Q: The target is a DUF5335 family protein from an Ignavibacteria bacterium: MPRREIPRENWMSFFTDFNKSHKEQIVKIEITDDEDYRVDYAESLPFQGLEITSVDEENTSVTVSAGASSSFTHVIDNARSVIIEEHEDHSPKALQVKSSLGRSAIVRFHPVSPDENVR

The starting minibinder is: DEERERALRRALERAMRRIPGGSRVERLEYKVREDRDYYTFPFLIEARRGNKLTIYDFPIEIPKEQ

Here is the predicted structure of the unmutated complex.
């Protein structure tokens, strides 16, 4: 199963490469409140990137951005894990950011992404 | 009960400080979770600035008073 967690010390470099490689790919963004409920999501938006910021020593925020003329941003405070799920060819299937309190943002990549090779 | 209200007020103050000035808060939701040591307020705040919608997912923990 091509699912792996990105170590915290590698988040910055992973996001930098990931953003370059997949910018403008069409995504759906889901937000789960816990295992029982979905709180929010965005559909069919061009992916713009993920950013990491430190709020203080105890908190790390991850920001997910998508959209063009109408932009959508999701700020996940107290992020604890980043998990990438890939297809066999290593193209992204889903990227998940989990907070310490169980809420997750999930970026799902649609199969109708641009067919140009993004290196 | 009064302690929970004080904790909620403190948690809300922390959350609102994180939202950029000029934002219009269109929706604010939270739940109260509680264990032996903490109150937890998983805030979900929808705010708009122009054509930009931002969802703030701020899980604020406040230690219980002892």
């Amino acid at each position: 199963m091509p699912r792996r967690e990105i170590p915290r010390e590698n988040w910055m470099s992973f996001f930098t490469d990931f953003n370059k490689s997949h910018k403008e790919q069409i995504v759906k963004i889901e937000i789960t409140d816990d295992e029982d409920y979905r709180v929010d999501y965005a559909e069919s938006l061009p992916f713009q990137g993920l950013e990491i910021t430190s709020v203080d020593e105890e908190n790390t925020s991850v920001t997910v951005s998508a959209g063009a003329s109408s932009s959508f941003t999701h700020v996940i405070d107290n992020a604890r894990s980043v998990i990438i799920e890939e297809h066999e060819d290593h193209s992204p299937k889903a990227l998940q950011v989990k907070s310490s309190l169980g809420r997750s943002a999930i970026v799902r990549f649609h199969p109708v992404s641009p067919d140009e090779n993004v290196r | 009960d009064e302690e929970r209200e004080r904790a909620l007020r403190r948690a809300l103050e922390r959350a609102m400080r994180r939202i950029p000035g000029g934002s219009r808060v269109e929706r604010l939701e939270y739940k109260v979770r509680e264990d032996r040591d903490y109150y937890t307020f998983p805030f979900l705040i929808e705010a708009r600035r122009g054509n930009k919608l931002t969802i703030y997912d701020f899980p604020i923990e406040i230690p219980k008073e002892q």

A: All structures and binding outcomes here come from computation, and none is a measurement.

Q: What happens with binder mutations Arg18 to Tyr, Lys31 to Leu, Phe43 to Tyr and Ile55 to Thr?

A: The variant comes out far behind in the prediction, with no reliable binding arrangement. Originally, Arg18 in the helix and Lys31 in strand 1 form salt bridges with target Asp77 and Asp33. Ile55 in strand 3 rests against target Phe72 and His74, while Phe43 in strand 2 only grazes target Arg103. Losing two charges and making a packing residue polar could all hurt. The starting design remains the running best.

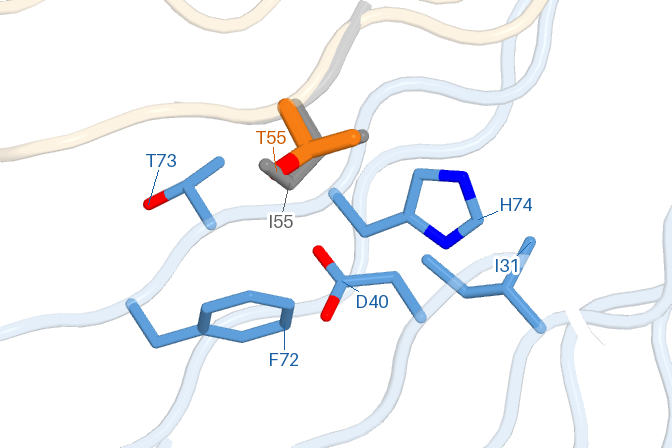
Ile55 to Thr, overlaid on the earlier pose near target Phe72 and His74, with the old side chain gray, the new orange and target residues blue. Dashes in these pictures mark polar contacts in a single prediction; the discussion ignores those that don't recur across predictions.

Q: What about Phe43 to Lys, Asn51 to Glu, Phe58 to Ala and Pro59 to Val?

A: The prediction is about level, so none is kept. Lys43 stays marginal, and Glu51 loses its loop's backbone pairing with target Ser71. Ala58 still touches target Asp77, while Val59 keeps target Leu101 and adds a backbone hydrogen bond to target Asn78. Gains and losses may cancel.

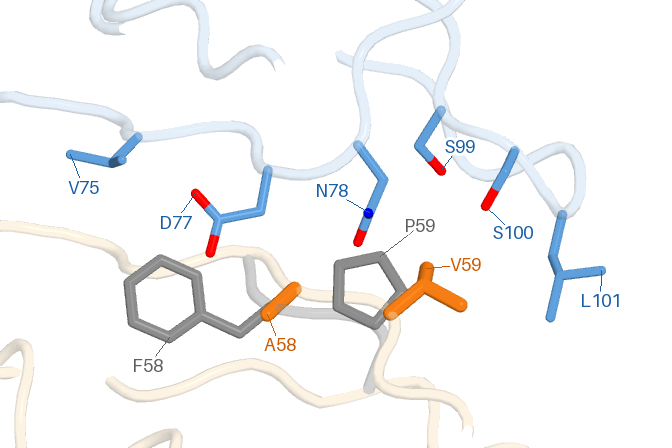
Pro59 to Val and Phe58 to Ala, near target Asp77, Asn78 and Leu101.

Q: And Leu44 to Tyr with Ile55 to Leu?

A: Predicted binding is essentially unchanged. Position 44 in strand 2 goes from brushing target Arg103 to packing against target Ile31 and Tyr41, and Leu55 also reaches Tyr41. However, binder Arg33 loses its hydrogen bond to target Leu101, perhaps offsetting this. Both mutations are dropped.

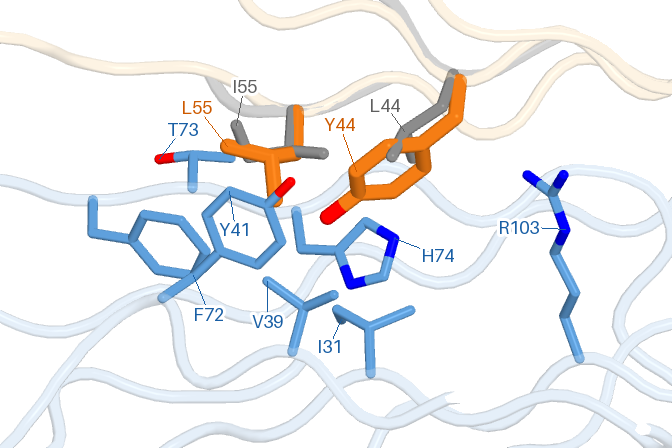
Ile55 to Leu and Leu44 to Tyr, near target Ile31, Tyr41 and Phe72.

Q: How do Glu46 to Asp and Ile55 to Val fare?

A: The modelled interface improves, making this the running best. Glu46 in strand 2 has no lasting contact, whereas the shorter Asp packs and hydrogen-bonds with target Tyr41. Val55, a good strand former, keeps the old contacts and adds Tyr41 packing and a backbone hydrogen bond to target His74. Either mutation could be responsible.

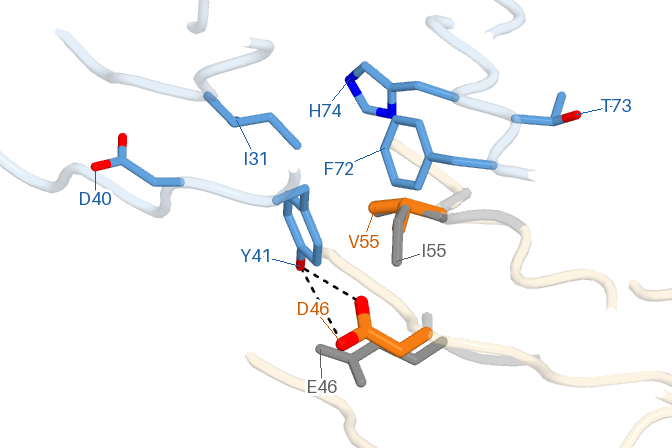
Ile55 to Val and Glu46 to Asp, near target Tyr41, Phe72 and His74.

Q: What does Glu29 to Asn do?

A: The variant ties by the score and is not kept. Glu29 in strand 1 packs and hydrogen-bonds with target Tyr37, and the shorter, neutral Asn loses both interactions. That contact appears dispensable.

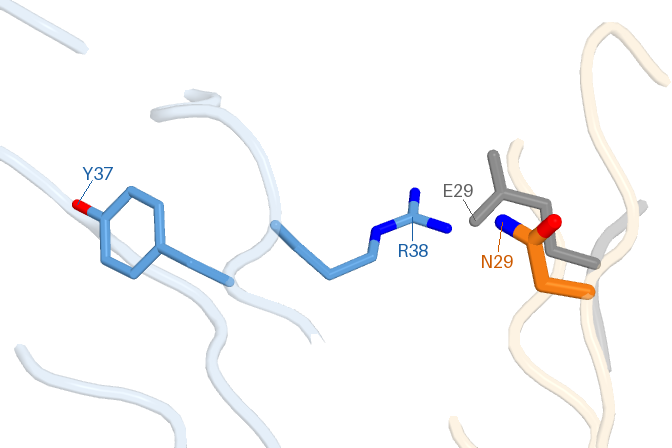
Glu29 to Asn, beside target Tyr37.

Q: And Pro42 to Gly?

A: This mutation is predicted to strengthen binding and joins the running best. Either residue makes a backbone hydrogen bond from strand 2 to target Arg103. The differences lie nearby: binder Lys31 and Arg33 now pack against target Leu101, and Lys31 hydrogen-bonds to its backbone. Lys31 gives up a salt bridge to target Glu35, and binder Asp57 and Pro59 lose some packing. Removing the rigid ring plausibly lets the sheet settle differently against the target's loop.

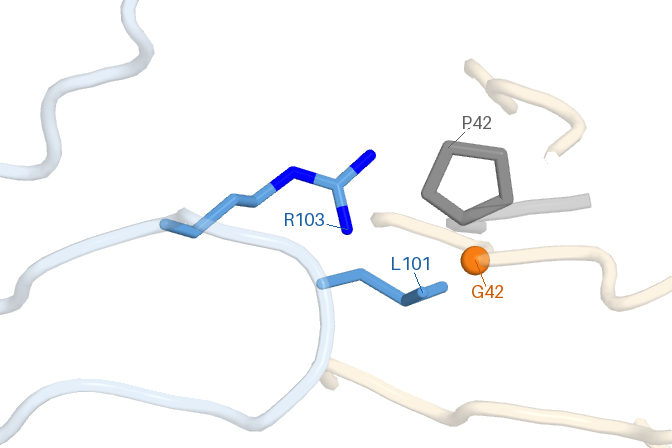
Pro42 to Gly, near target Leu101 and Arg103.

Q: What about Arg17 to Ala?

A: Expected binding holds steady, and Arg17 stays. Neither side chain at this helix position makes sustained contact with the target.

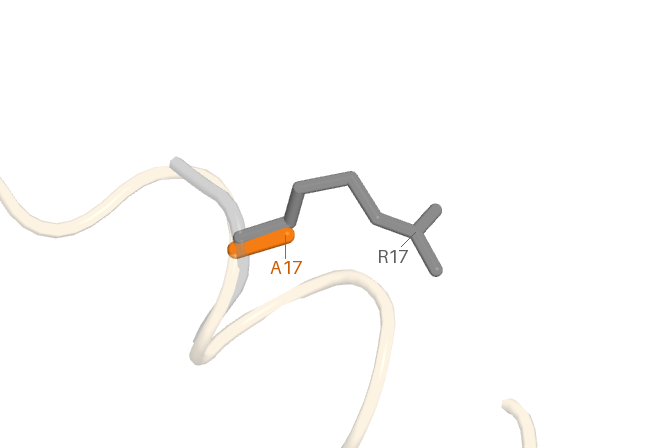
Arg17 to Ala, with no target residue close enough to draw.

Q: What comes of Leu53 to Phe?

A: The prediction hardly moves, so Leu stays. This strand 3 residue pairs with the backbone of target Ser71 and Thr73 and lies against target Phe72. The larger ring preserves all that and reaches target Tyr41, without an evident payoff.

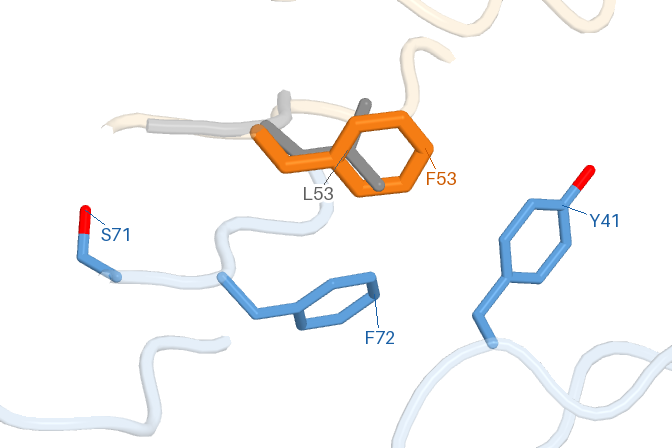
Leu53 to Phe, near target Tyr41, Ser71 and Phe72.

Q: And Gly42 to Asp with Thr54 to Asn?

A: The modelled interface deteriorates sharply, leaving no dependable pose, and both are discarded. Asp adds bulk and charge where Gly bonds to target Arg103 through its backbone. Asn, a poorer strand former, replaces a Thr that packs against target Thr73. Either might disturb the fit.

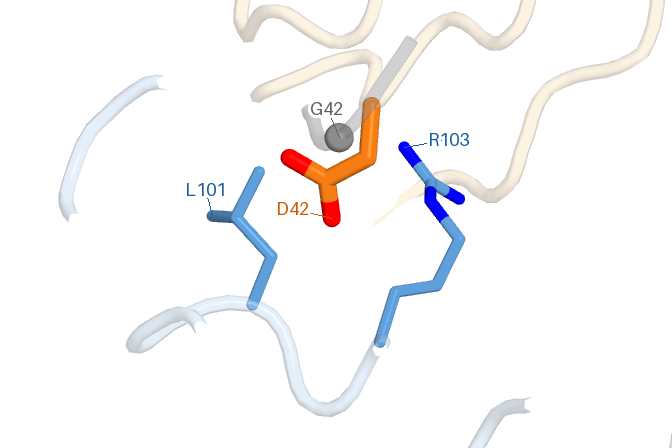
Gly42 to Asp, near target Leu101 and Arg103.

Q: How about Lys52 to His and Val55 to Ile?

A: The variant draws level in the prediction and is set aside. His52 turns a glancing contact with target Ser71 into a hydrogen bond, while binder Arg33 loses one to target Leu101. Ile55 reproduces Val's contacts, including target Ile31 and Tyr41, suggesting that either branched hydrophobic residue suits this patch.

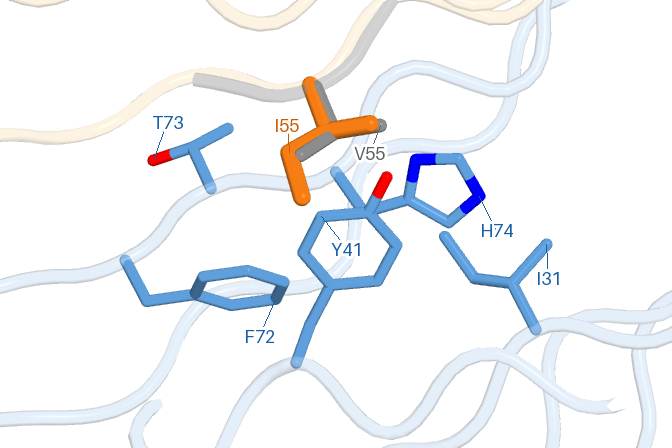
Val55 to Ile, near target Ile31, Tyr41, Phe72 and His74.

Q: What happens with Lys31 to Pro and Thr40 to Ser?

A: The result is expected to be a weaker binder, so neither is retained. Lys31 bridges to target Asp33 and engages target Leu101 and Arg103, but Pro merely skims Arg103. Ser40 in strand 2 still packs against Leu101. Binder Arg33 picks up the Asp33 bridge, yet binder Asp46 loses target Tyr41. Proline, uncharged and disruptive to strands, is the likelier cause.

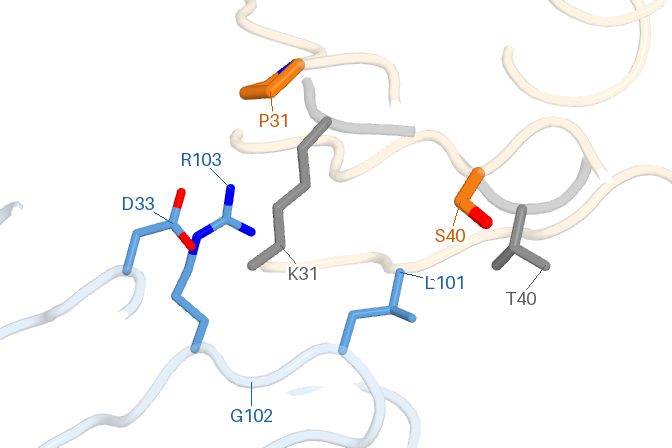
Lys31 to Pro and Thr40 to Ser, near target Asp33, Leu101 and Arg103.

Q: And Glu13 to Ala?

A: It makes no appreciable difference to the prediction and is not adopted. This helix position has no stable target contact before or after.

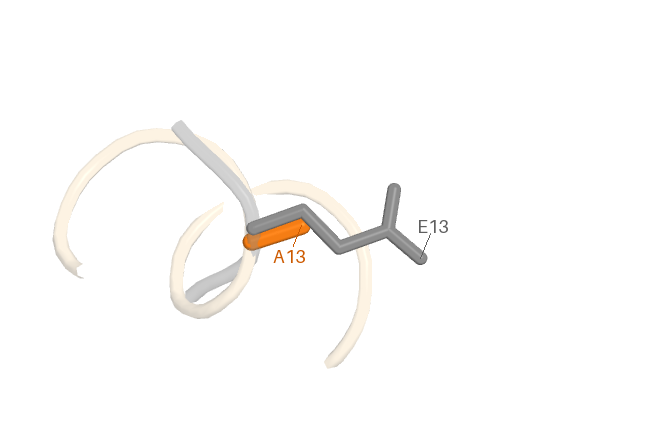
Glu13 to Ala, with no target residue within drawing range.

Q: What about Arg18 to Lys?

A: The two are comparable by the score, and Arg stays. Lys preserves the salt bridge to target Asp77, so either positive side chain seems adequate.

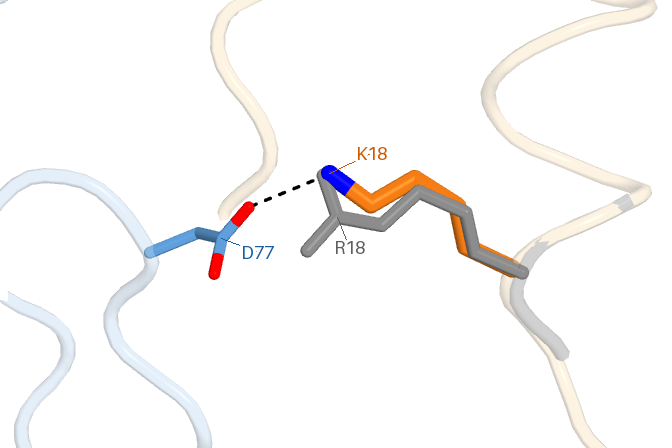
Arg18 to Lys, beside target Asp77.

Q: What does Phe58 to Trp do?

A: Predicted binding stays much the same, and Phe remains. Trp leans on target Asp77 just as Phe and Ala do, suggesting that size matters little at this strand 3 position.

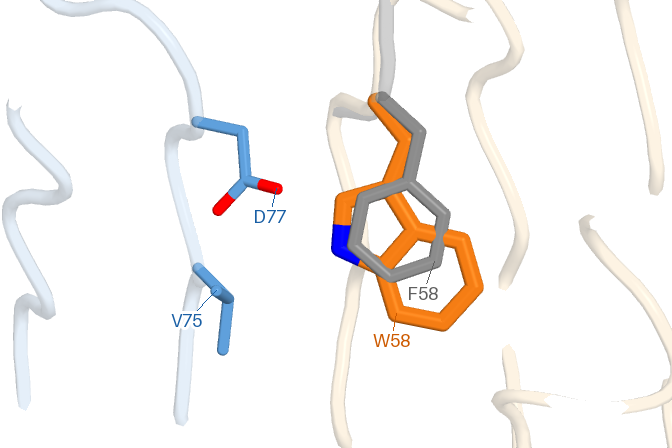
Phe58 to Trp, near target Val75 and Asp77.

Q: And Gly42 to Asp, Phe43 to Leu, Leu53 to His and Asp57 to Asn?

A: This variant is far inferior by the score and is discarded. Asn57 keeps its backbone pairing and gains contact with target His74, but loses the salt bridge to target Arg103 and the hydrogen bond to target Ser99. Asp42 retains its backbone bond, yet binder Lys31 and Arg33 stop packing against target Leu101. His53 keeps Leu's contacts, and Leu43 makes none. New hydrogen bonds from binder Lys52 and Thr54 evidently cannot compensate. Both Asp42 variants do badly in the prediction, which makes it suspect, though it never appears alone.

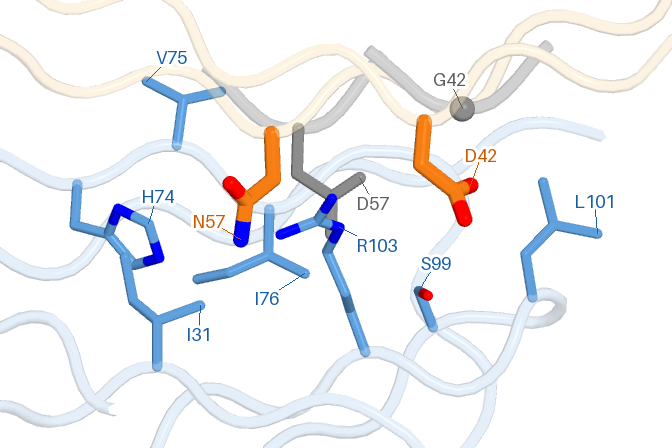
Asp57 to Asn and Gly42 to Asp, near target His74, Ser99, Leu101 and Arg103.

Q: How about Arg9 to Glu, Glu13 to Ala, Thr40 to Ser and Leu53 to Phe?

A: The variant comes out ahead in the prediction and becomes the running best. Phe53 again adds packing against target Tyr41, Ser40 loosens contact with target Leu101, and helix positions 9 and 13 remain without steady contacts. Ala13 and Phe53 are each neutral alone, so the contacts do not explain the gain.

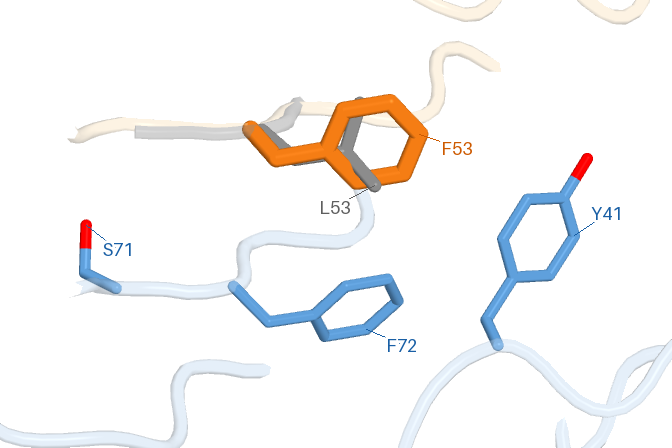
Leu53 to Phe, alongside target Tyr41 and Phe72.

Q: Which design is best overall?

A: That last variant, which is far superior to the start by the score and has a confidently modelled interface. It carries Glu9, Ala13, Ser40, Gly42, Asp46, Phe53 and Val55: DEERERALERALARAMRRIPGGSRVERLEYKVREDRDYYSFGFLIDARRGNKFTVYDFPIEIPKEQ

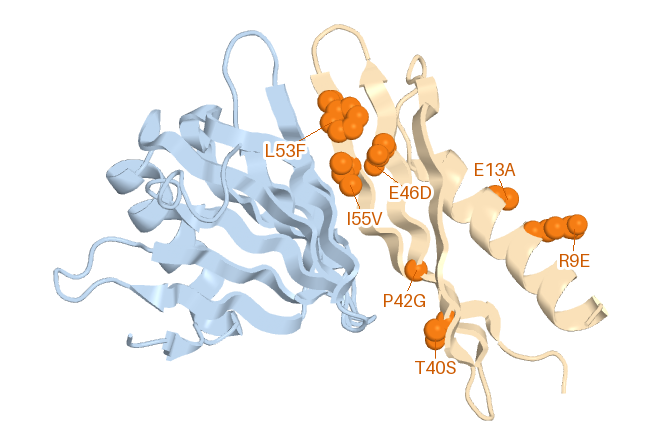
The final complex, with the target pale blue, the binder pale orange and side chains differing from the start as orange spheres.

Q: What does this target want from a binder?

A: The predictions favor a strand pairing backbone to backbone with target Ser71 through Asp77, using binder positions 51, 53, 55 and 57. Hydrophobic side chains suit the patch around target Tyr41 and Phe72: Leu or Phe at binder 53, and Val or Ile at 55, with Asp46 hydrogen-bonding to Tyr41 nearby.

The favored designs also match charges, with binder Arg or Lys18 facing target Asp77, binder Lys31 facing target Asp33, and binder Asp57 facing target Arg103. Gly at binder 42 is the one gain traced to a single mutation, while positions 13, 17, 29 and 58 appear tolerant.

The predictions argue against Asp42, Pro31, Thr55 and neutralizing the binder's salt-bridging residues, although each warning rests on variants with several mutations.